# A helical minibinder against a cyanobacterial acetyltransferase

The starting design, a 69-residue minibinder, lays its fourth helix across strands and loops of ribosomal protein S18-alanine N-acetyltransferase from Cyanophyceae, with its second and third helices adding contacts.

Target: MSAETEPQTPELPQAQLLGPDQLEACLALDQASLAGLWTQEQWQQELSQSDRLCMGLLVDQHLIAVACGWLVVDELQISAVAVAPDQRRQGHGRHVLIALLQEAGRRGAASATLEVSPANTAATTLYERCGFSTQGIRRGYYRNGDDALIQWARLQDTEAVRIAAHS

Starting binder: MKKAENELISVVINDDDDEKAKKFLEANYDEFKKEGFTADSLAEMVKKYPEHSDVFSFLLRAYRTNYYQ

Predicted starting complex, target first:
């Protein structure tokens, strides 16, 4: 009797556009990773509108990362990128952000913008590696009085376009 | 009816100054909510006023970040 080793099927999580059926999962991820960025009613709106894009990574039906943005005319306004705390440092934030940029690109986005705390070096590093650059600082941007970095990318210069061009 | 919204539009058109517009929105936030102002209102302004779309886009991002709750 021989032990057979089956070829390992790649279990690469694939990003997908989220709909309202993921509301509870988004709320849980928001509480765990974003400190309650949006209420249930706001998440419902973000998940139900065609120009409000939420890309998610699911592993075994569990939502482990999300990236959300609103495409207004030809600019994607990124509003959330979150990774489950126990799933960090595995490239999931980059994966879901690239998926969001690619989906926005298919829908006609020419650029993307976001705001981020200067103190959030993990996020700023991620965005810079994906092709964003800092355009400036907005003093007192957040409700608590904190400053924000304004980061912007032309979609053609992002990692999302480079990856799509090589595939 | 939409007095605060019309004043915001006037502030943006007259000065094209995103920080001034943000301060006006913040100072009058309760009145904006009373009139039914939403993030969709700002997204419509981005489309309707292309010469000022950078200001309205900034306001939309700030609104969703700080006041959408």
């Amino acid at each position: 009797m021989s032990a057979e080793t089956e070829p390992q099927t790649p279990e690469l999580p694939q990003a997908q556009l989220l709909g309202p059926d993921q509301l509870e999962a988004c709320l849980a991820l928001d509480q765990a990773s974003l400190a309650g960025l949006w209420t249930q009613e706001q998440w419902q709106q973000e998940l139900s509108q065609s120009d409000r894009l939420c890309m998610g990574l699911l592993v075994d039906q569990h939502l482990i990362a999300v990236a959300c943005g609103w495409l207004v005319v030809d600019e994607l306004q990124i509003s959330a990128v979150a990774v489950a705390p126990d799933q960090r440092r595995q490239g999931h934030g980059r994966h879901v952000l690239i998926a969001l940029l690619q989906e926005a690109g298919r829908r006609g986005a020419a650029s993307a913008t976001l705001e981020v705390s200067p103190a959030n070096t993990a996020a700023t590093t991620l965005y810079e590696r994906c092709g964003f650059s800092t355009q400036g600082i907005r003093r007192g941007y957040y409700r608590n009085g904190d400053d924000a970095l304004i980061q912007w990318a032309r979609l053609q210069d992002t990692e999302a376009v480079r990856i799509a061009a090589h595939s | 009816m939409k007095k605060a919204e019309n004043e915001l539009i006037s502030v943006v058109i007259n000065d094209d100054d995103d920080e001034k517009a943000k301060k006006f929105l913040e100072a009058n936030y309760d009145e904006f909510k009373k009139e039914g102002f939403t993030a969709d209102s700002l997204a419509e302004m981005v489309k309707k006023y292309p010469e000022h779309s950078d200001v309205f886009s900034f306001l939309l991002r700030a609104y969703r970040t700080n006041y959408y709750q």

The binder's Arg61 pairs with the target's Glu75 and Glu115, and its Arg64 with Glu46. Its third helix rests on the target's Trp70 and Val72, while its Asn66 hydrogen-bonds to the target's backbone at Tyr141 and Arg143.

All structures and binding changes here are computational predictions, not experimental observations. Each variant is built on the running best, initially the starting design, and compared with it. Mutations are always in the binder, and the residues they touch are the target's.

## Around the target's Arg138 and Tyr141

The first variant changes glutamate 19 to aspartate in the second helix, where the glutamate forms a salt bridge with Arg138. Predicted stability is essentially unchanged, so the starting design stays. The shorter side chain makes no lasting contact, which suggests this bridge is dispensable, perhaps because the binder's Asp18 also pairs with Arg138.

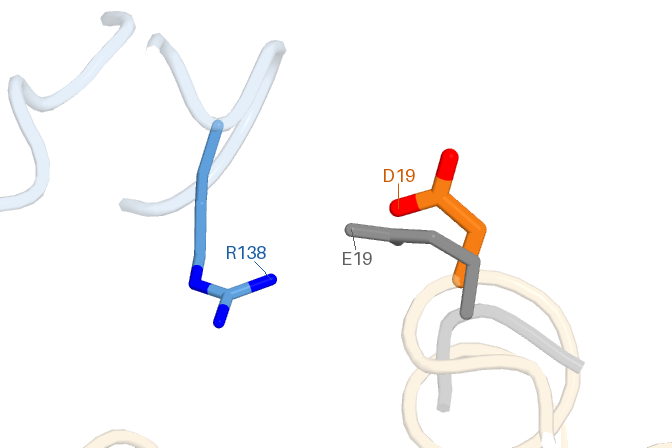
Glutamate 19 to aspartate near Arg138, with the old side chain gray, the new one orange and target residues blue. In every panel, a dashed line is a polar contact in that particular model; the text goes by what most predictions agree on, which may be fewer bonds.

Next comes alanine 62 to leucine, at a fourth-helix position that touches Tyr141 and hydrogen-bonds to it through the backbone. The complex is predicted to be about as stable as before. Leucine keeps both contacts, although the binder's Glu19 loses its bridge; the extra bulk seems tolerated but unrewarded.

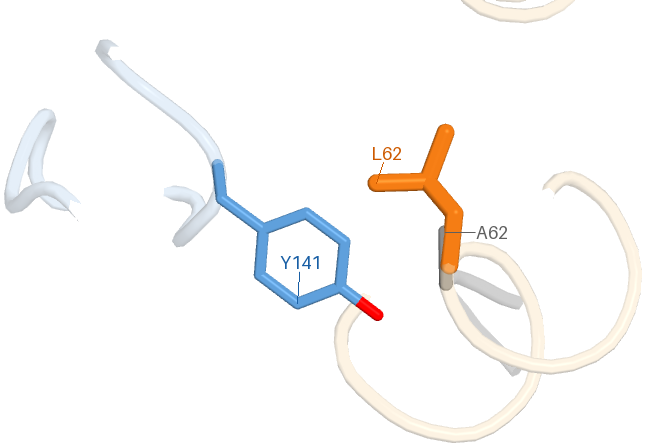
Alanine 62 to leucine beside Tyr141.

## The target's glutamates and Trp70

Besides its two salt bridges, the binder's Arg61 lies against Gln77 and Thr113 and makes a backbone hydrogen bond to Tyr141. Mutating arginine 61 to asparagine is predicted to destabilize the complex greatly. No reliable binding arrangement emerges, plausibly because a short, neutral amide cannot pair with the two carboxylates.

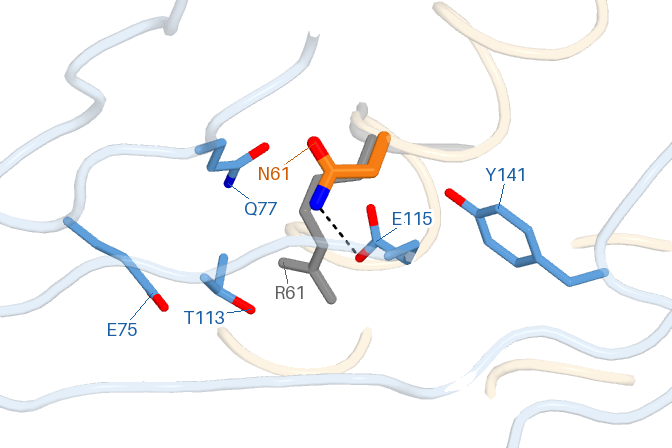
Arginine 61 to asparagine, with Glu75, Gln77, Thr113, Glu115 and Tyr141.

Alanine 39 to glutamate, in the third helix, and leucine 60 to glutamine, in the fourth, replace two residues resting on Trp70. Together they are predicted to destabilize the complex. Glu39 hydrogen-bonds to Gln42 instead, while Gln60 stays on the ring. Polar groups probably cover the indole less well, though neither mutation is isolated.

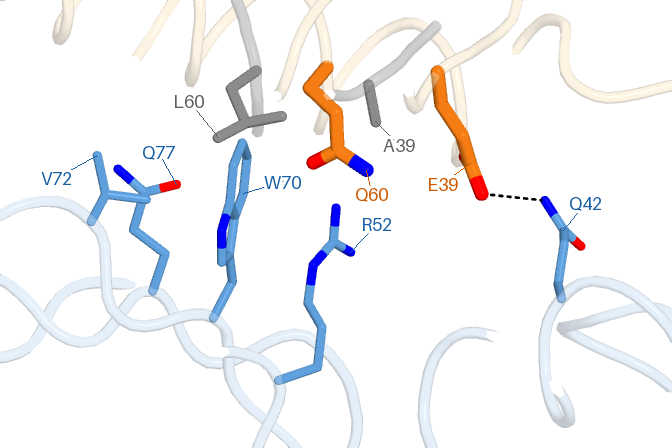
Leucine 60 to glutamine and alanine 39 to glutamate, with Gln42, Arg52, Trp70, Val72 and Gln77.

Glutamate 19 to aspartate returns with alanine 62 to isoleucine, altering the contacts to Arg138 and Tyr141. This variant is predicted to destabilize the complex. Asp19 again loses the bridge, and Ile62 touches Tyr141 without the backbone hydrogen bond. Since Asp19 alone and Leu62 are both neutral, isoleucine's branching near the backbone is a plausible cause.

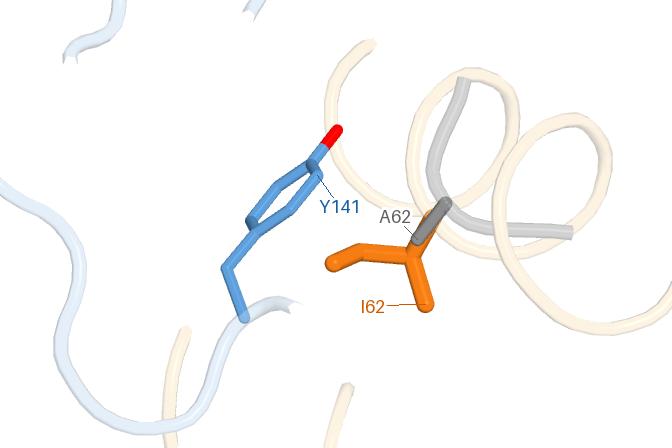
Alanine 62 to isoleucine beside Tyr141.

Alanine 39 to methionine and arginine 61 to histidine change a Trp70 contact and the partner of Glu75 and Glu115. The predicted effect is destabilizing. Methionine stays on Trp70 and histidine hydrogen-bonds to Glu115, but both salt bridges disappear. Lost charge pairing is the likely reason, although methionine may contribute.

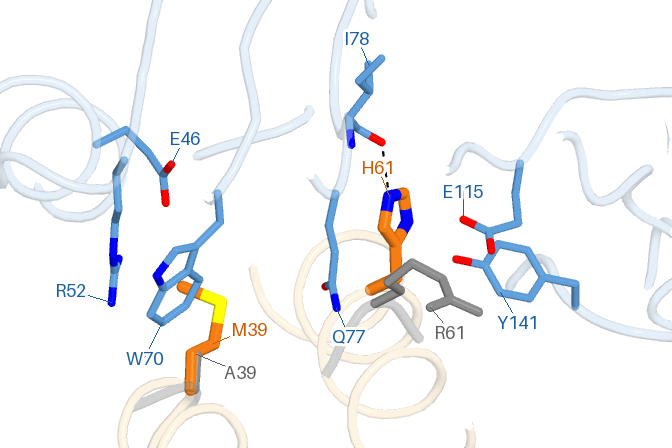
Arginine 61 to histidine and alanine 39 to methionine, with target residues including Trp70, Gln77 and Glu115.

## The binder's tail and fourth helix

In the tail, the binder's Tyr68 leans on Trp38 and Gln42 and hydrogen-bonds to Arg52. Changing tyrosine 68 to glycine is predicted to stabilize the complex, and this becomes the running best. Only a backbone hydrogen bond to Gln42 remains. The contacts do not explain the gain; glycine may let the helix end with less strain.

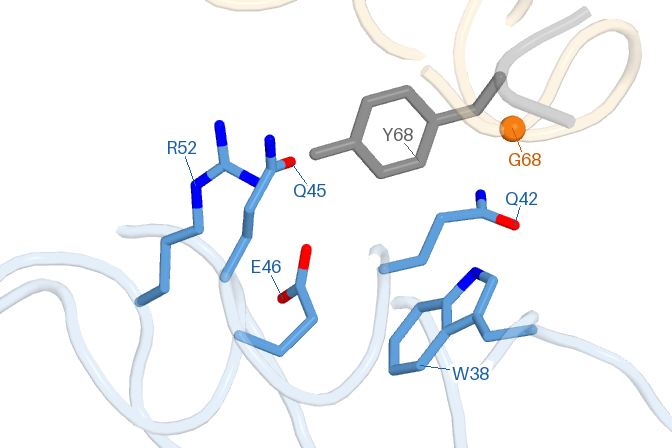
Tyrosine 68 to glycine, with Trp38, Gln42, Gln45, Glu46 and Arg52.

Arginine 61 to glutamate reverses the charge facing Glu75 and Glu115, while tyrosine 67 to isoleucine replaces a ring now lying against Arg143. A large destabilization is predicted, and the binder cannot be placed with confidence. Repulsion among three carboxylates is a likely cause, though the share of Ile67 is unknown.

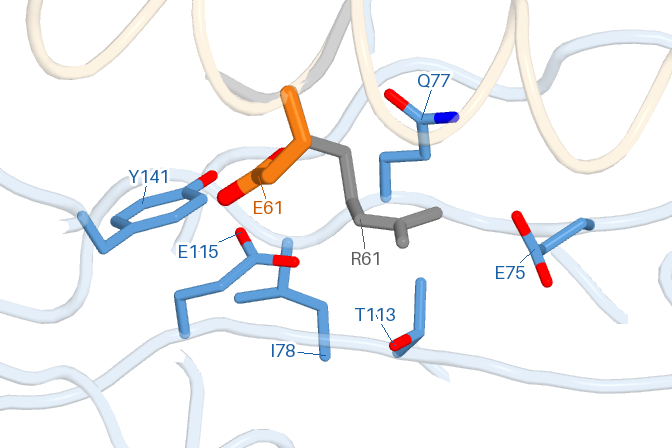
Arginine 61 to glutamate, laid onto the earlier design's pose, with target residues including Glu75 and Glu115.

Phenylalanine 58 to glutamate removes a ring from Arg138 and Tyr141, and arginine 61 to histidine again alters the partner of the target's glutamates. The pair is predicted to destabilize the complex severely. Its position on the target is uncertain, perhaps because aromatic packing and charge pairing are lost together.

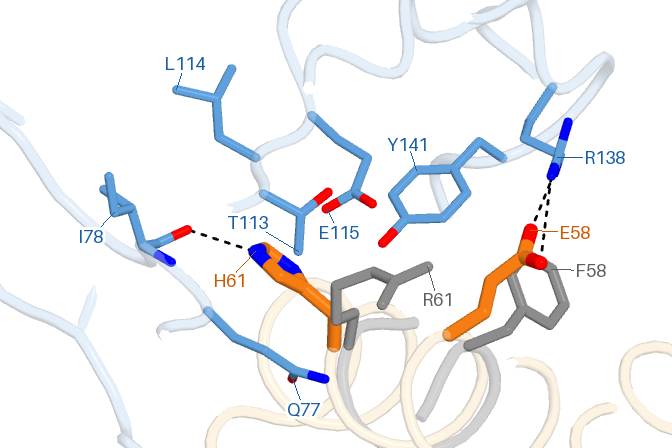
Arginine 61 to histidine and phenylalanine 58 to glutamate, with target residues including Glu115, Arg138 and Tyr141.

Phenylalanine 58 to tyrosine is combined with leucine 60 to phenylalanine, whose leucine touches Trp70 and Gln77. Predicted stability stays level, so the Gly68 design remains the running best. The binder shifts: Tyr58 retains Arg138 and Tyr141, Phe60 meets Trp70 and Arg52, and the binder's Arg61 loses its bridge to Glu75. Gains and losses may cancel.

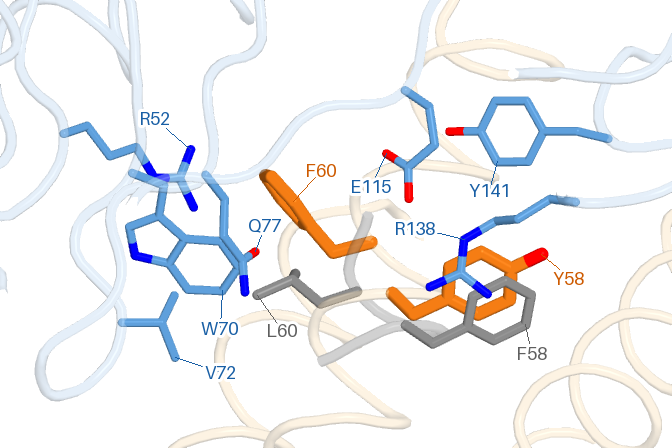
Phenylalanine 58 to tyrosine and leucine 60 to phenylalanine, with target residues including Arg52, Trp70, Arg138 and Tyr141.

The binder's Arg64 bridges to Glu46 and lies on Trp70, near the like-charged Arg52. Arginine 64 to glutamine, together with tyrosine 67 to tryptophan at the Arg143 contact, is predicted to destabilize the complex greatly. Gln64 keeps Trp70 but loses the bridge, and Trp67 only grazes Arg143. Either loss could outweigh any relief from charge repulsion.

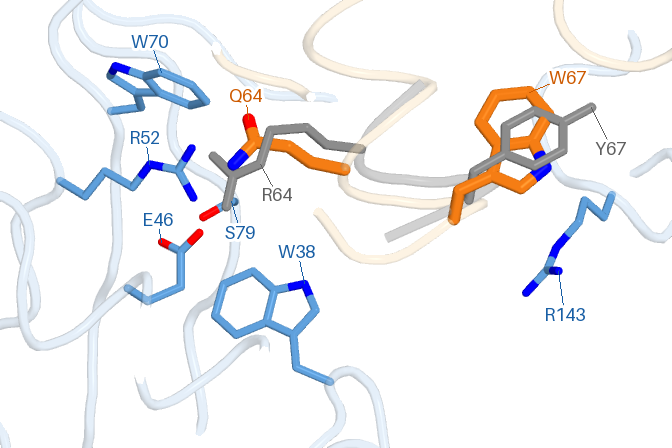
Arginine 64 to glutamine and tyrosine 67 to tryptophan, with target residues including Glu46, Arg52, Trp70 and Arg143.

On its own, phenylalanine 58 to aspartate takes the ring away from Arg138 and Tyr141. The complex is predicted to be destabilized. Aspartate scarcely reaches Arg138, and the binder's Asp18 and Glu19 both lose their bridges to it. Despite the nearby positive charge, this site appears to prefer a ring to an acid.

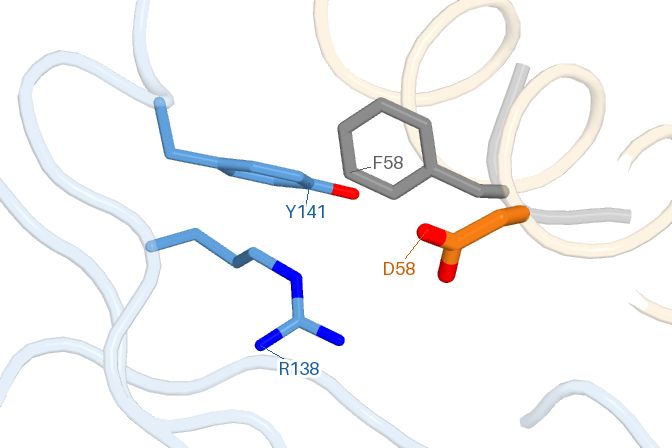
Phenylalanine 58 to aspartate, with Arg138 and Tyr141.

## The rim and the Trp70 face

Glutamine 69 to glutamate charges the binder's terminal side chain, which only brushes Gln42. Predicted stability hardly moves, and the running best stands. Glutamate makes the same marginal contact, probably too exposed for its charge to matter.

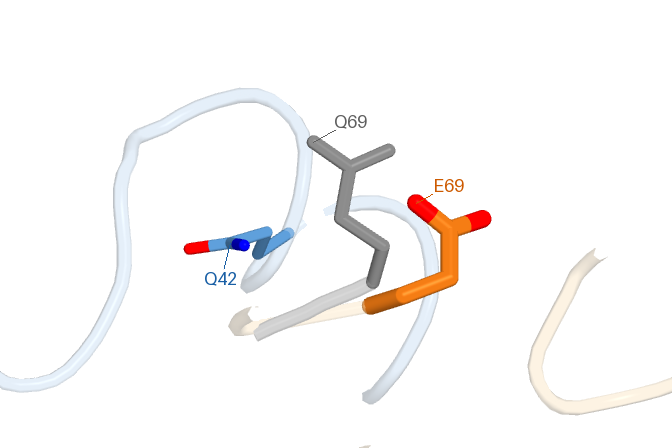
Glutamine 69 to glutamate near Gln42.

Methionine 1 to glutamine, at the amino terminus, and serine 53 to arginine, in the fourth helix, change residues with no persistent target contact. They are predicted to stabilize the complex, and both are carried forward. Gln1 stays clear of the target, while Arg53 reaches Val73. That added contact may explain the gain, though the mutations are not tested separately.

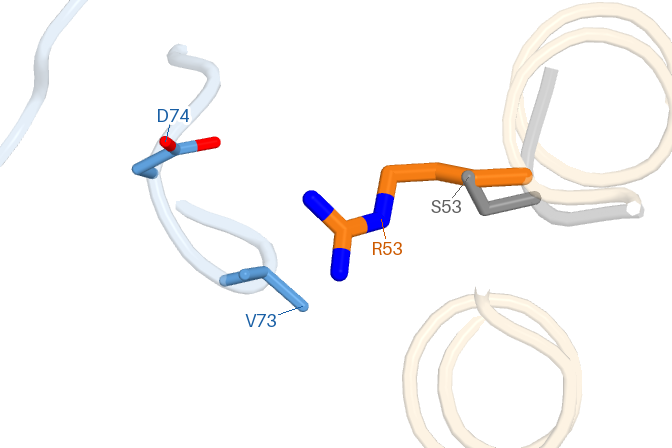
Serine 53 to arginine, with Val73 and Asp74.

Alanine 39 to glycine trims a Trp70 contact, and serine 57 to threonine enlarges a fourth-helix residue skimming Glu75 and Gln77. The prediction is a destabilized complex. Gly39 nearly loses Trp70, Thr57 gains nothing, and the binder's Arg61 loses its Glu75 bridge. Thinner packing or a disturbed helix could be responsible.

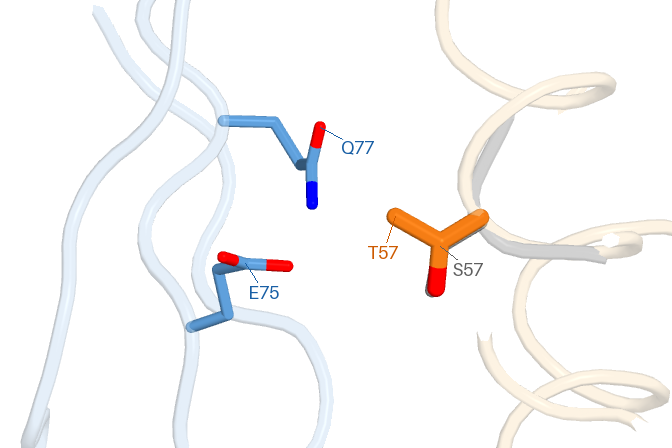
Serine 57 to threonine, with Glu75 and Gln77.

Threonine 65 to alanine shortens a residue against Tyr141 and Tyr142, and glutamine 69 to asparagine shortens one just reaching Gln42 and Gln45. This pair is predicted to stabilize the complex and becomes the running best. Ala65 keeps Tyr142, Asn69 forms a backbone hydrogen bond with Arg52, and the binder's Arg64 hydrogen-bonds to Ser79. These bonds, or alanine's preference for helices, may account for it.

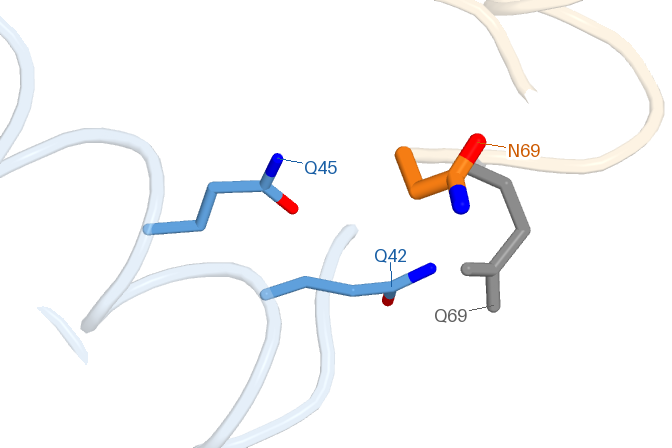
Glutamine 69 to asparagine, with Gln42 and Gln45.

Alanine 43 to glycine removes a third-helix methyl group from Trp70, while arginine 53 to histidine alters a now light contact with Val73. The variant is predicted to destabilize the complex. Gly43 merely brushes Val72, His53 makes no steady contact, and the binder's Asp40 leaves Trp70. Reduced coverage of the indole is one likely cost.

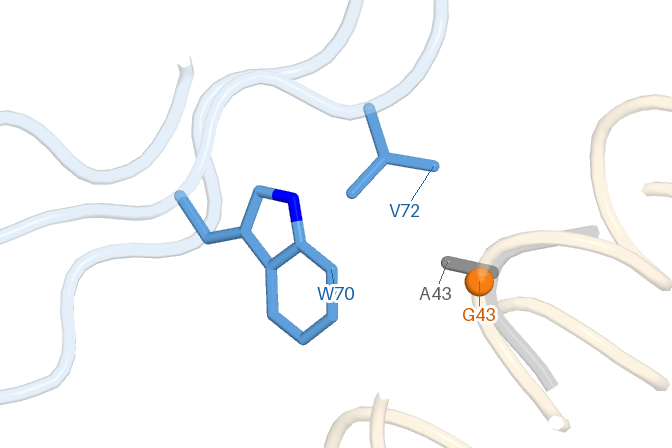
Alanine 43 to glycine, with Trp70 and Val72.

Leucine 60 to glutamine and tyrosine 67 to glutamine put amides in place of side chains lying on Trp70, Gln77 and Arg143. Destabilization is predicted. Gln60 hydrogen-bonds to Gln77 but leaves Trp70, and Gln67 hardly meets Arg143. The new polar bonding apparently fails to repay the lost packing.

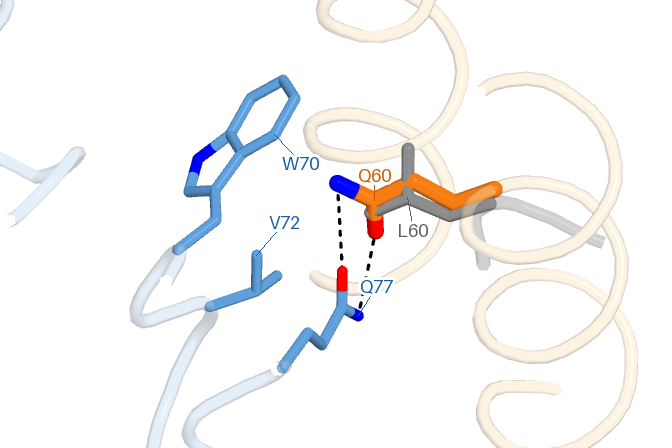
Leucine 60 to glutamine, with Trp70, Val72 and Gln77.

## The binding surface as a whole

The best design overall carries Gln1, Arg53, Ala65, Gly68 and Asn69. Its interface is modelled with confidence, and its complex is predicted to be far more stable than the starting one.

Final binder: QKKAENELISVVINDDDDEKAKKFLEANYDEFKKEGFTADSLAEMVKKYPEHRDVFSFLLRAYRANYGN

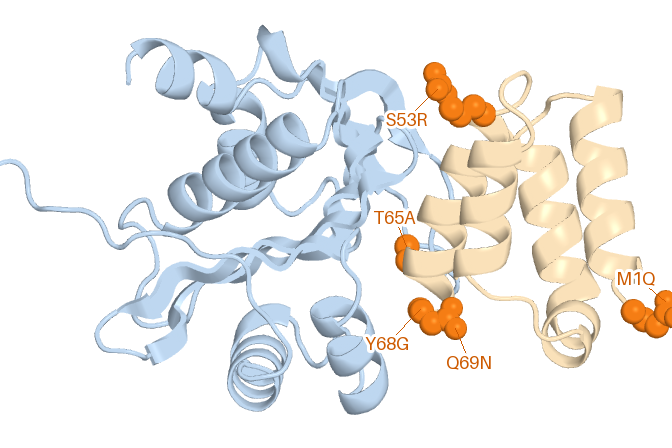
The whole final complex, with the target pale blue, the binder pale orange and side chains that differ from the start as orange spheres.

The predictions favor a long, positive side chain at binder position 61, facing the target's Glu75 and Glu115; every replacement tried there accompanies a loss. Arginine at 64, paired with the target's Glu46, also looks worth keeping, although it is never changed alone.

They also favor nonpolar cover for the target's Trp70, from alanines at binder positions 39 and 43 and leucine at 60, and rings at 58 and 67 against the target's Arg138, Tyr141 and Arg143. The binder's Asn66 retains its hydrogen bonds to that loop but is untested. Glycine at 68 is favored on its own, while Arg53, Ala65 and Asn69 are supported only within paired mutations.

The clearest things to avoid are a short, neutral side chain at 61 and an acid at 58. Paired variants also argue against an acid at 61, isoleucine at 62, and glycine or glutamine among the residues covering the target's Trp70.